The target is an ESAT-6-like protein from Bacillales.

Target sequence: MAKILVSPETLQQASNTFKQGGAESQAQVQKLKATINGLQGQWEGMTQQKFFADFQQAESMMKNYVELLHNISTQLDTIAQRFRQADGQG

Starting binder sequence: MIRKIKRLIRIVRRLLSYYRKHGGSPEEIAELEDIRAKAKKKLAMGTLEYFMKVRREAKRLKREAERKASGGSPAASQ

Computed backbone of the complex, before any changes:
């Protein structure tokens, strides 16, 4: 029987890479948010109101980025599972 | 992460070629096309670069706030 060009292990490794990358990115967002929260009591006294708007946009973009990585990982897991079943071991 | 996303696009392209040659299901083809579109969108966005810019500004502001709170340099004789 001819083998599939991409193994389930390759897909699973890619999935794990994106899960790890998503977790690392989420940790960076939380660290930045903690830094910004420490500055929260100084918002009225700061001259950089644009910075807080930029932070809100960066946080939103990064949350969407992390969510997309998770979605890709889940799709790869599903495809890898289908390949294992098609390989006749399951 | 950029190299891993590029590798994913190559993997998905190979899977699409295989399924189209061997009559893969329309559902599996559509799923792979969706993964490819998501991966290409992530490569086209400057999300990480923009986030790093904002993080640099946050660090600068935090250092300024810490200097004000500690009276600048914490000297024992001051």
């Amino acid at each position: 029987m001819a083998k599939i060009l991409v193994s389930p292990e390759t897909l699973q490794q890619a999935s794990n890479t994106f899960k790890q990358g998503g977790a690392e990115s989420q940790a960076q967002v939380q660290k930045l948010k903690a830094t910004i929260n420490g500055l929260q009591g100084q918002w009225e006294g700061m001259t950089q109101q644009k910075f807080f708007a930029d932070f809100q946009q960066a946080e939103s973009m990064m949350k969407n980025y992390v969510e997309l990585l998770h979605n890709i990982s889940t799709q790869l897991d599903t495809i890898a599972q289908r390949f294992r079943q098609a390989d006749g071991q399951g | 992460m950029i190299r891993k996303i590029k590798r994913l696009i190559r993997i998905v392209r190979r899977l699409l070629s295989y399924y189209r040659k061997h009559g893969g299901s329309p559902e599996e083809i559509a799923e792979l096309e969706d993964i490819r579109a998501k991966a290409k969108k992530k490569l086209a966005m400057g999300t990480l670069e923009y986030f790093m810019k904002v993080r640099r500004e946050a660090k600068r502001l935090k250092r300024e706030a810490e200097r004000k709170a500690s009276g600048g340099s914490p000297a024992a004789s001051q």

Every structure and effect described here comes from computation and has no experimental confirmation.

## Mutant 1: Tyr50

True or false: relative to the starting binder, our baseline, Y50F would favor binding to the target.

Prediction: False; it would disfavor binding. Binder Tyr50, in helix 3, rests against target Gln57, Ala58 and Met61. Phenylalanine keeps the ring but drops the hydroxyl, and the mutant cannot be placed reliably on the target. The hydroxyl may suit this partly polar patch, although no hydrogen bond is seen.

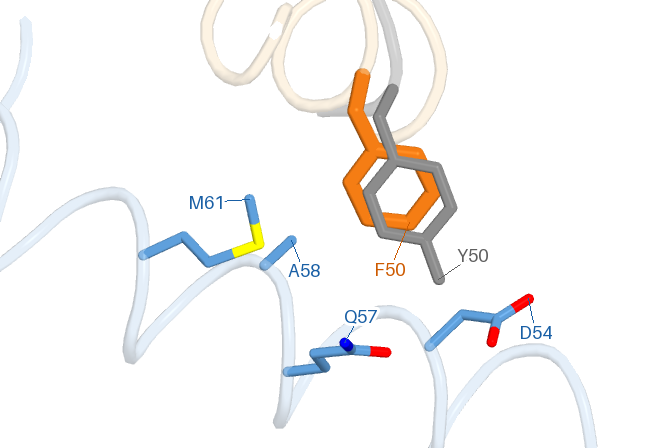
Y50F near target Gln57, Ala58 and Met61, with the old side chain gray, the new one orange and target residues blue. These views use one predicted model apiece and draw its polar contacts as dashes; the text counts only contacts that most of the models share.

## Mutant 2: Tyr19, Thr47, Leu48 and Phe51

Do Y19M, T47I, L48V and F51Y together compromise recognition of the target?

Prediction: Yes, severely. Binder Tyr19 meets target Phe83, while binder Thr47 and Leu48 cover target Met62 and Tyr65. Binder Phe51 sits among target Gln28, Val29, Leu32 and Met62, a mostly nonpolar site that may not tolerate a hydroxyl. The mutant has no dependable pose, and any of the replacements could be responsible.

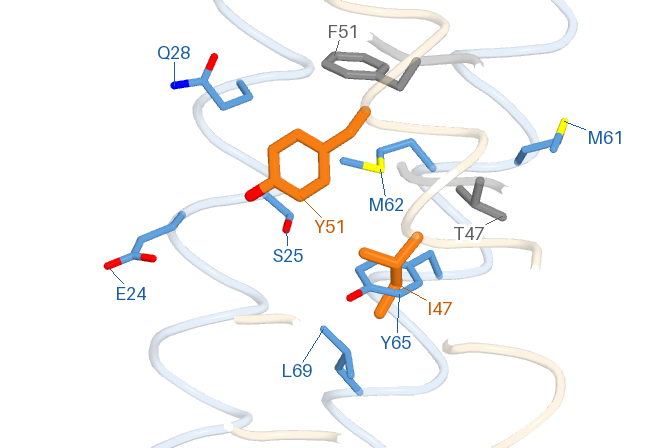
F51Y and T47I overlaid on the baseline pose, near target Gln28, Met61, Met62 and Tyr65.

## Mutant 3: Lys4

How would binding to the target shift if the binder took on K4M?

Prediction: It would likely weaken sharply. Binder Lys4, in helix 1, lies against target Thr17. Methionine is similarly long but uncharged, and with it the docking becomes uncertain. The charge may matter, but this contact does not explain so large a loss.

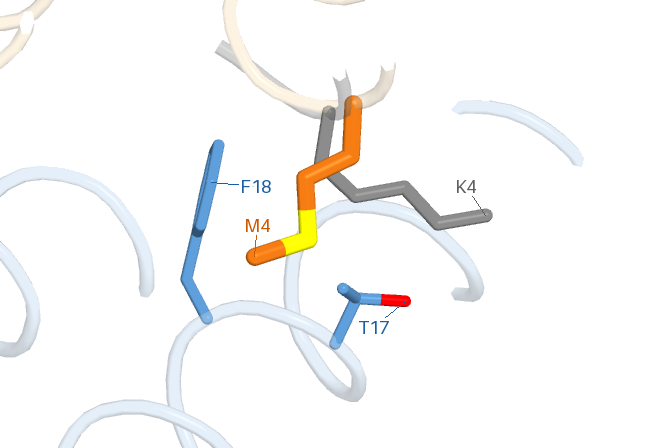
K4M overlaid on the baseline pose, near target Thr17 and Phe18.

## Mutant 4: Ile11, Lys38, Ala58 and Lys62

True or false: combining I11M, K38A, A58P and K62Q would favor binding.

Prediction: False; it would strongly disfavor binding. Binder Ile11, Ala58 and Lys62 touch target Val6, Phe51 and Thr35, respectively. Binder Lys38 runs along target Leu68 and Ile72 and hydrogen-bonds to Gln75. No reliable complex emerges. Alanine lacks the reach of lysine and proline may kink helix 3, but neither is tested alone.

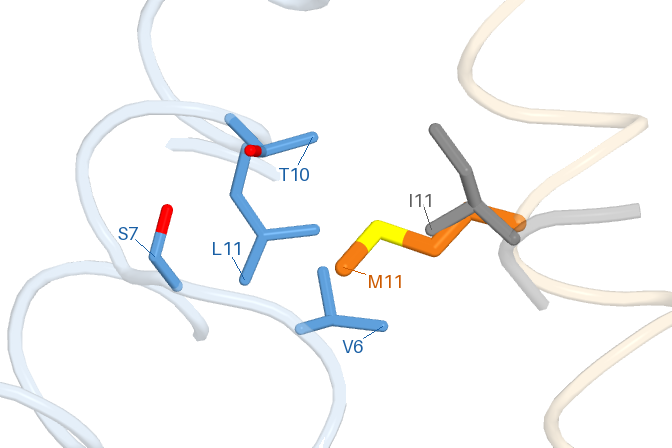
I11M overlaid on the baseline pose, near target Val6, Thr10 and Leu11.

## Mutant 5: Tyr18 and Lys62

Do Y18L and K62L compromise recognition of the target?

Prediction: Yes, recognition suffers badly. Binder Tyr18 leans on target Leu5, and binder Lys62 on target Thr35. The leucines remove a broad ring and a charge, and the mutant finds no settled position. Extra hydrophobicity appears insufficient here, though the two effects cannot be separated.

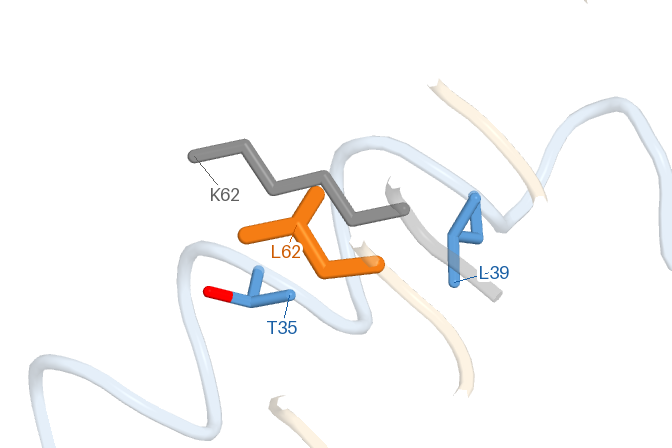
K62L overlaid on the baseline pose, near target Thr35 and Leu39.

## Mutant 6: Lys38 and Phe51

How would binding shift with K38E and F51I?

Prediction: It would probably become much weaker. Glutamate reverses the charge of the binder residue that bonds to target Gln75, while isoleucine removes the ring lying against target Val29, Leu32 and Met62. Either could spoil the fit, and the resulting pose is too uncertain to tell.

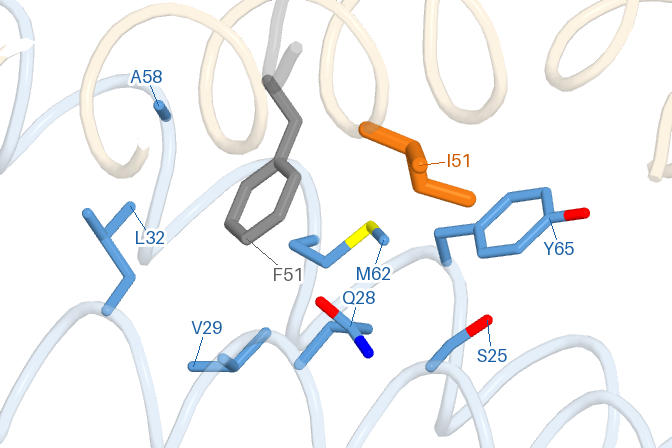
F51I overlaid on the baseline pose, near target Gln28, Val29, Leu32 and Met62.

## Mutant 7: Glu28

True or false: relative to the baseline, E28L would favor binding.

Prediction: False; it would disfavor binding. Binder Glu28, in helix 2, only grazes target Arg82. Leucine gives up a possible attraction to that positive charge, and no trustworthy pose shows it gaining anything in return. Such a faint contact is only a tentative explanation.

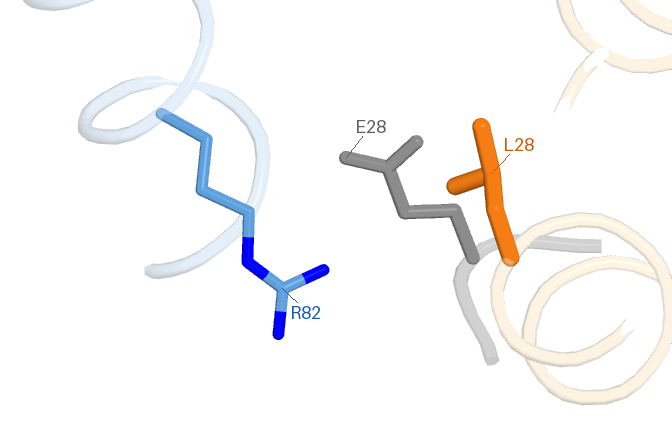
E28L overlaid on the baseline pose, near target Arg82.

## Mutant 8: Lys38

Does K38L compromise recognition of the target?

Prediction: Yes, recognition is compromised. Binder Lys38 offers a hydrocarbon stem to target Leu68 and Ile72 and an amino group to target Gln75. Leucine can supply only the nonpolar part, and the mutant's placement is uncertain. This site probably rewards both length and a hydrogen-bond donor.

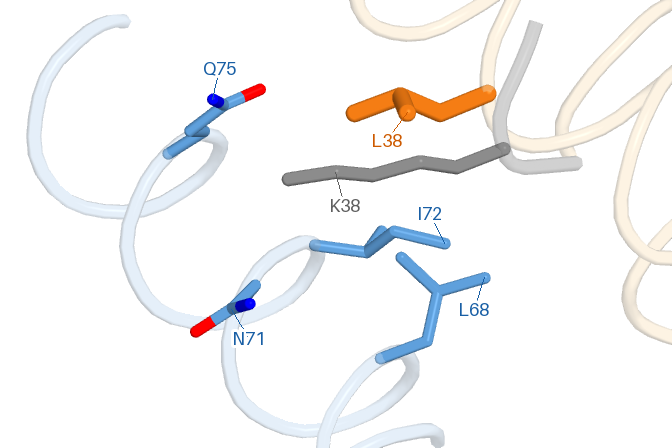
K38L near target Leu68, Ile72 and Gln75.

## Mutant 9: Met1, Leu15, Glu31 and Ala58

How would binding shift if the binder took on M1L, L15A, E31K and A58G?

Prediction: It would likely weaken greatly. Binder Met1 touches target Phe18, binder Leu15 spans target Val6 and Phe83, and binder Ala58 meets target Phe51. Binder Glu31 forms a salt bridge with target Arg82, which lysine would be expected to repel. Alanine and glycine also strip away packing surface. With no credible pose, the cause remains unassigned.

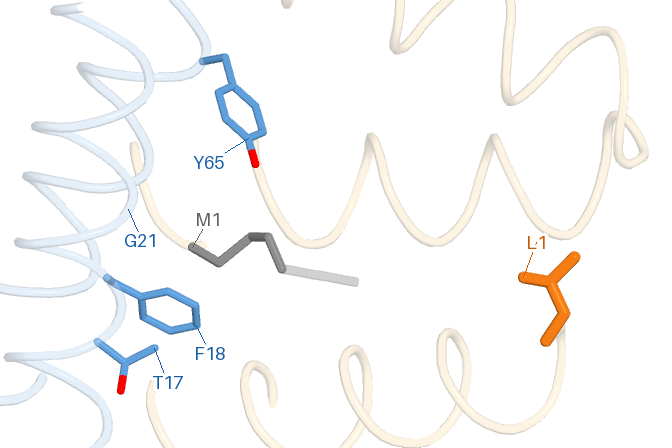
M1L overlaid on the baseline pose, near target Thr17 and Phe18.

## Mutant 10: Ile11, Glu27, Ala44 and Lys68

True or false: I11L, E27D, A44L and K68R together would favor binding.

Prediction: True, by a wide margin. Binder Leu11 keeps the contact with target Val6 and adds target Leu11. Binder positions 44 and 68 previously made no lasting contact. Now Leu44 covers target Tyr65 and Leu68, and Arg68 forms a salt bridge with target Glu44. Binder position 27 has no stable partner before or after.

The added nonpolar coverage and charge pair plausibly outweigh two lost contacts, binder Lys42 with target Leu68 and binder Leu48 with target Met62. No single replacement can take the credit, and all four enter the baseline.

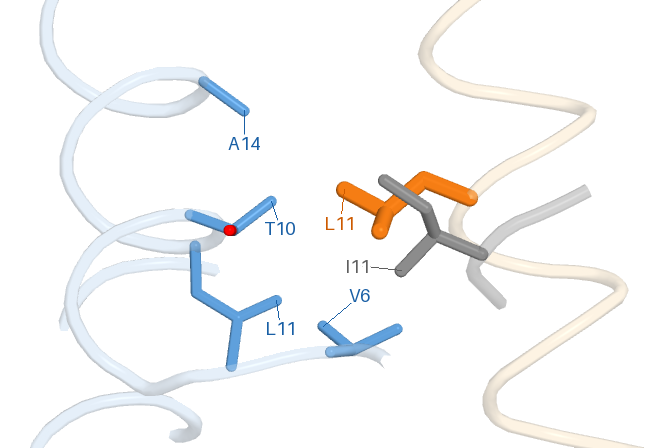
I11L near target Val6, Thr10, Leu11 and Ala14.

## Mutant 11: Leu8 and Tyr18

Do L8R and Y18F compromise recognition of the target?

Prediction: Yes, heavily. Binder Leu8 nestles among target Phe18, Ile72 and Leu76, whereas binder Tyr18 has no persistent contact in this baseline. The mutant does not dock convincingly. Burying arginine's charge among nonpolar residues is the likelier cause, although it is not isolated.

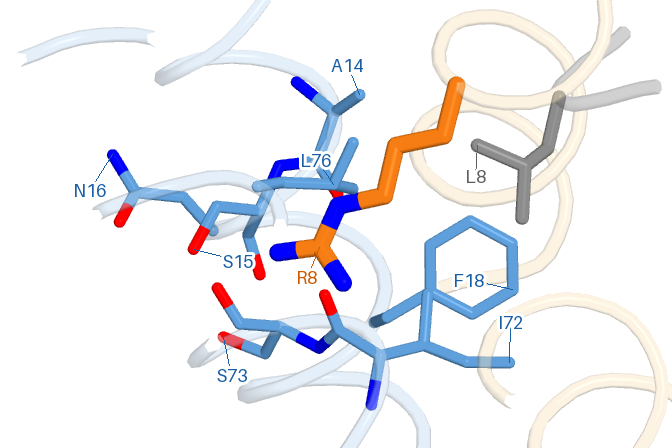
L8R overlaid on the baseline pose, near target Phe18, Ile72 and Leu76.

## Mutant 12: Glu28, Tyr50, Lys62 and Arg68

How would binding shift with E28A, Y50F, K62L and R68K?

Prediction: It would probably weaken a great deal. The binder moves to a different pose. Its position 50 leaves target Gln57, Ala58 and Met61, position 68 loses the salt bridge to target Glu44, and position 28 no longer brushes target Arg82. Binder position 62 trades target Leu39 for a glancing touch on Ile79.

Unchanged residues are affected too: binder Met1 leaves target Phe18, and binder Arg55 leaves target Gln28 and Leu32. The loss seems to involve the whole interface.

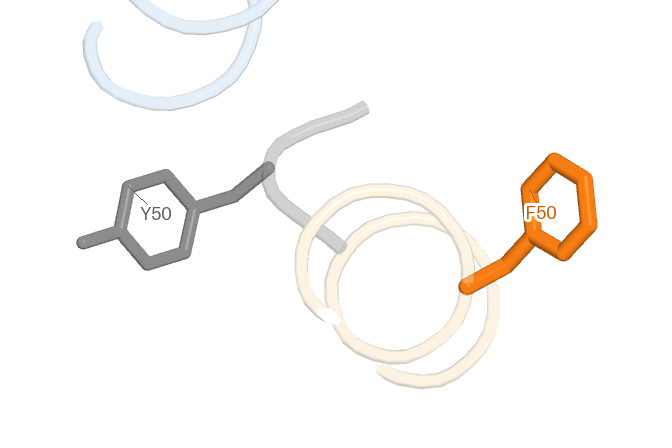
Y50F with the old binder overlaid on the new pose, and no target residue close enough to draw.

## Mutant 13: Tyr18, Leu44, Phe51 and Leu61

True or false: Y18L, L44S, F51L and L61M together would favor binding.

Prediction: False; they would strongly disfavor it. Binder Tyr18 has no regular partner, but binder Leu44 covers target Tyr65 and Leu68, and binder Leu61 meets target Trp43 and Phe51. Serine at 44 and leucine at 51 both offer less surface to nonpolar patches. That may explain why no reliable pose forms, though the individual costs are unknown.

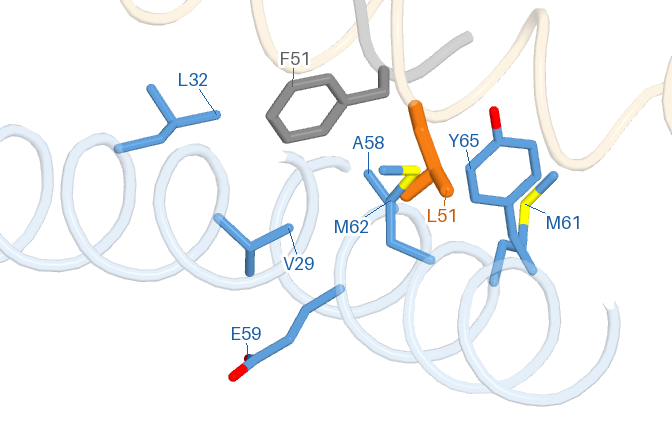
F51L overlaid on the baseline pose, near target Val29, Leu32 and Met62.

## Mutant 14: Leu48

Does L48P compromise recognition of the target?

Prediction: No, recognition improves. Proline keeps the leucine's contact with target Tyr65, while binder Arg55 loses contact with target Leu32, so the contacts do not account for the gain. Position 48 lies near the start of helix 3, where proline is often tolerated and may steady the backbone. L48P joins the baseline.

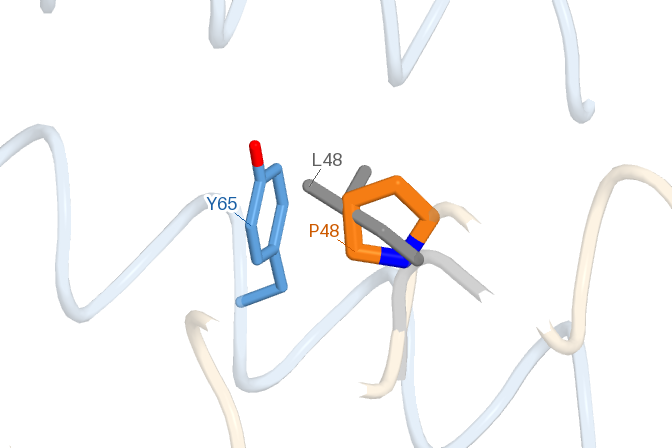
L48P beside target Tyr65.

## Mutant 15: Glu31 and Lys38

How would binding shift if the binder took on E31A and K38F?

Prediction: It would likely fall steeply. Binder Glu31 touches target Ile79 and pairs with Arg82, while binder Lys38 bonds to target Gln75. Neither new side chain can make those polar interactions, and the pose becomes unreliable. The result fits the earlier loss with K38L, though E31A may contribute.

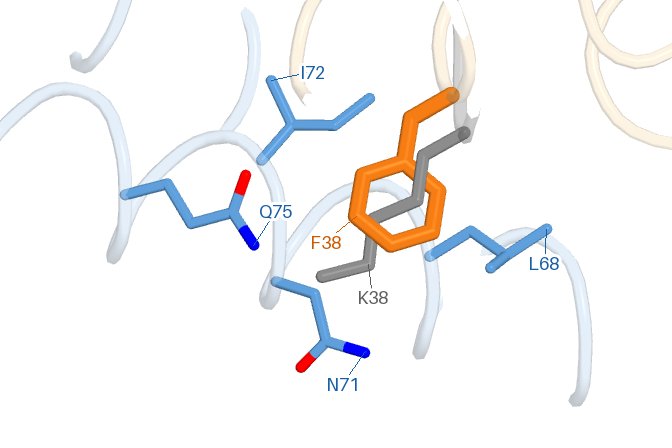
K38F near target Leu68, Ile72 and Gln75.

## Mutant 16: Glu28 and Lys42

True or false: relative to the baseline, E28L and K42L would favor binding.

Prediction: True. Binder position 28 moves from target Arg82 to the nonpolar Ile79 and Phe83. Binder Lys42 had no lasting contact, but leucine reaches target Tyr65, Leu68 and Leu69. Binder Glu31 exchanges its salt bridge with target Arg82 for a hydrogen bond to Gln75, and binder Tyr18 picks up target Lys3.

Both leucines find hydrophobic partners, which probably helps. Since E28L alone was unfavorable in the starting binder, its value may depend on K42L or on the intervening replacements. Both are carried forward.

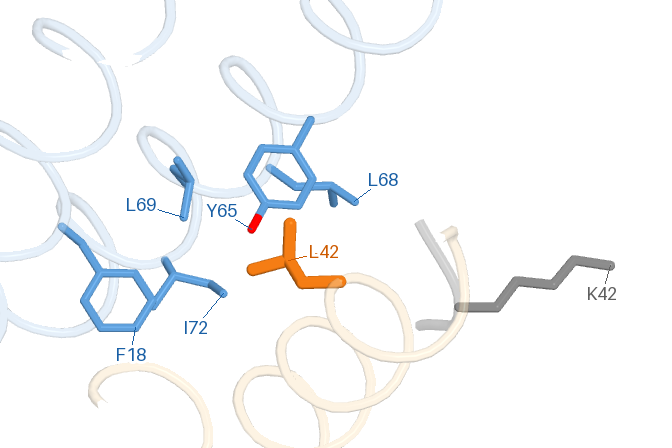
K42L near target Tyr65, Leu68 and Leu69, with the old binder overlaid on the new pose.

## Mutant 17: Asp27, Ile35, Leu42 and Tyr50

Do D27W, I35W, L42E and Y50M compromise recognition of the target?

Prediction: Yes, drastically. Binder Asp27 only skims target Arg82, and binder Ile35 sits against target Gln75, where tryptophan may be too bulky. Glutamate at 42 would bring a charge to target Tyr65, Leu68 and Leu69, and methionine at 50 removes the ring beside target Met61. The mutant's placement is too doubtful to single out a cause.

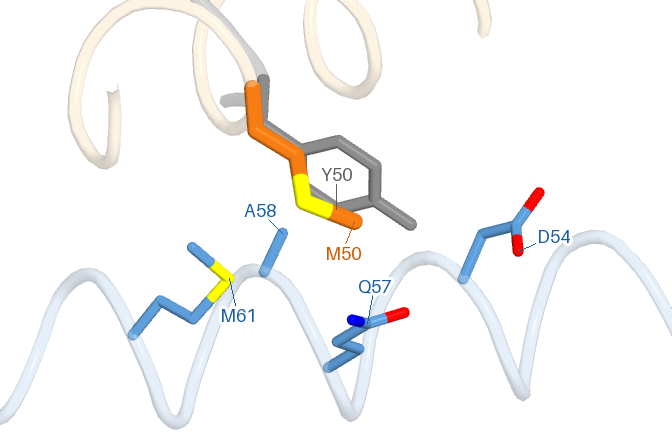
Y50M near target Gln57, Ala58 and Met61.

## What the target favors

The best design is mutant 16, carrying I11L, E27D, E28L, K42L, A44L, L48P and K68R. Its modelled interface is confident, and it is predicted to bind far better than the starting binder.

Final binder sequence: MIRKIKRLIRLVRRLLSYYRKHGGSPDLIAELEDIRAKAKKLLLMGTPEYFMKVRREAKRLKREAERRASGGSPAASQ

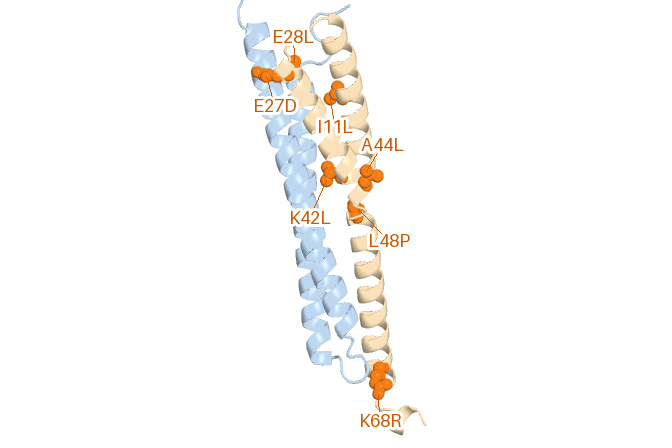
The whole final complex, with the target pale blue, the binder pale orange and side chains that differ from the start as orange spheres.

The predictions favor broad nonpolar coverage of the target. In binder helix 1, leucines at 8, 11 and 15 cover target Phe18, Leu76 and Val6. In helix 2, Leu28 meets target Ile79 and Phe83, and Leu42 meets target Tyr65, Leu68 and Leu69, though these leucines helped only as a pair. In helix 3, Pro48 rests on target Tyr65 and Phe51 fills the site around target Val29, Leu32 and Met62, while Val54, Ala58 and Leu61 surround the target's own Phe51.

They also favor keeping certain polar groups. Binder Lys38 bonds to target Gln75 alongside binder Glu31 and Asp34, and binder Arg55 bonds to target Gln28. Binder Lys4 and Tyr50, like Lys38, each fared worse when singly replaced by a nonpolar residue.

On weaker evidence, from combined replacements, the predictions argue against charges at binder positions 8 and 42, substitutes for binder Phe51, and proline or glycine at binder position 58.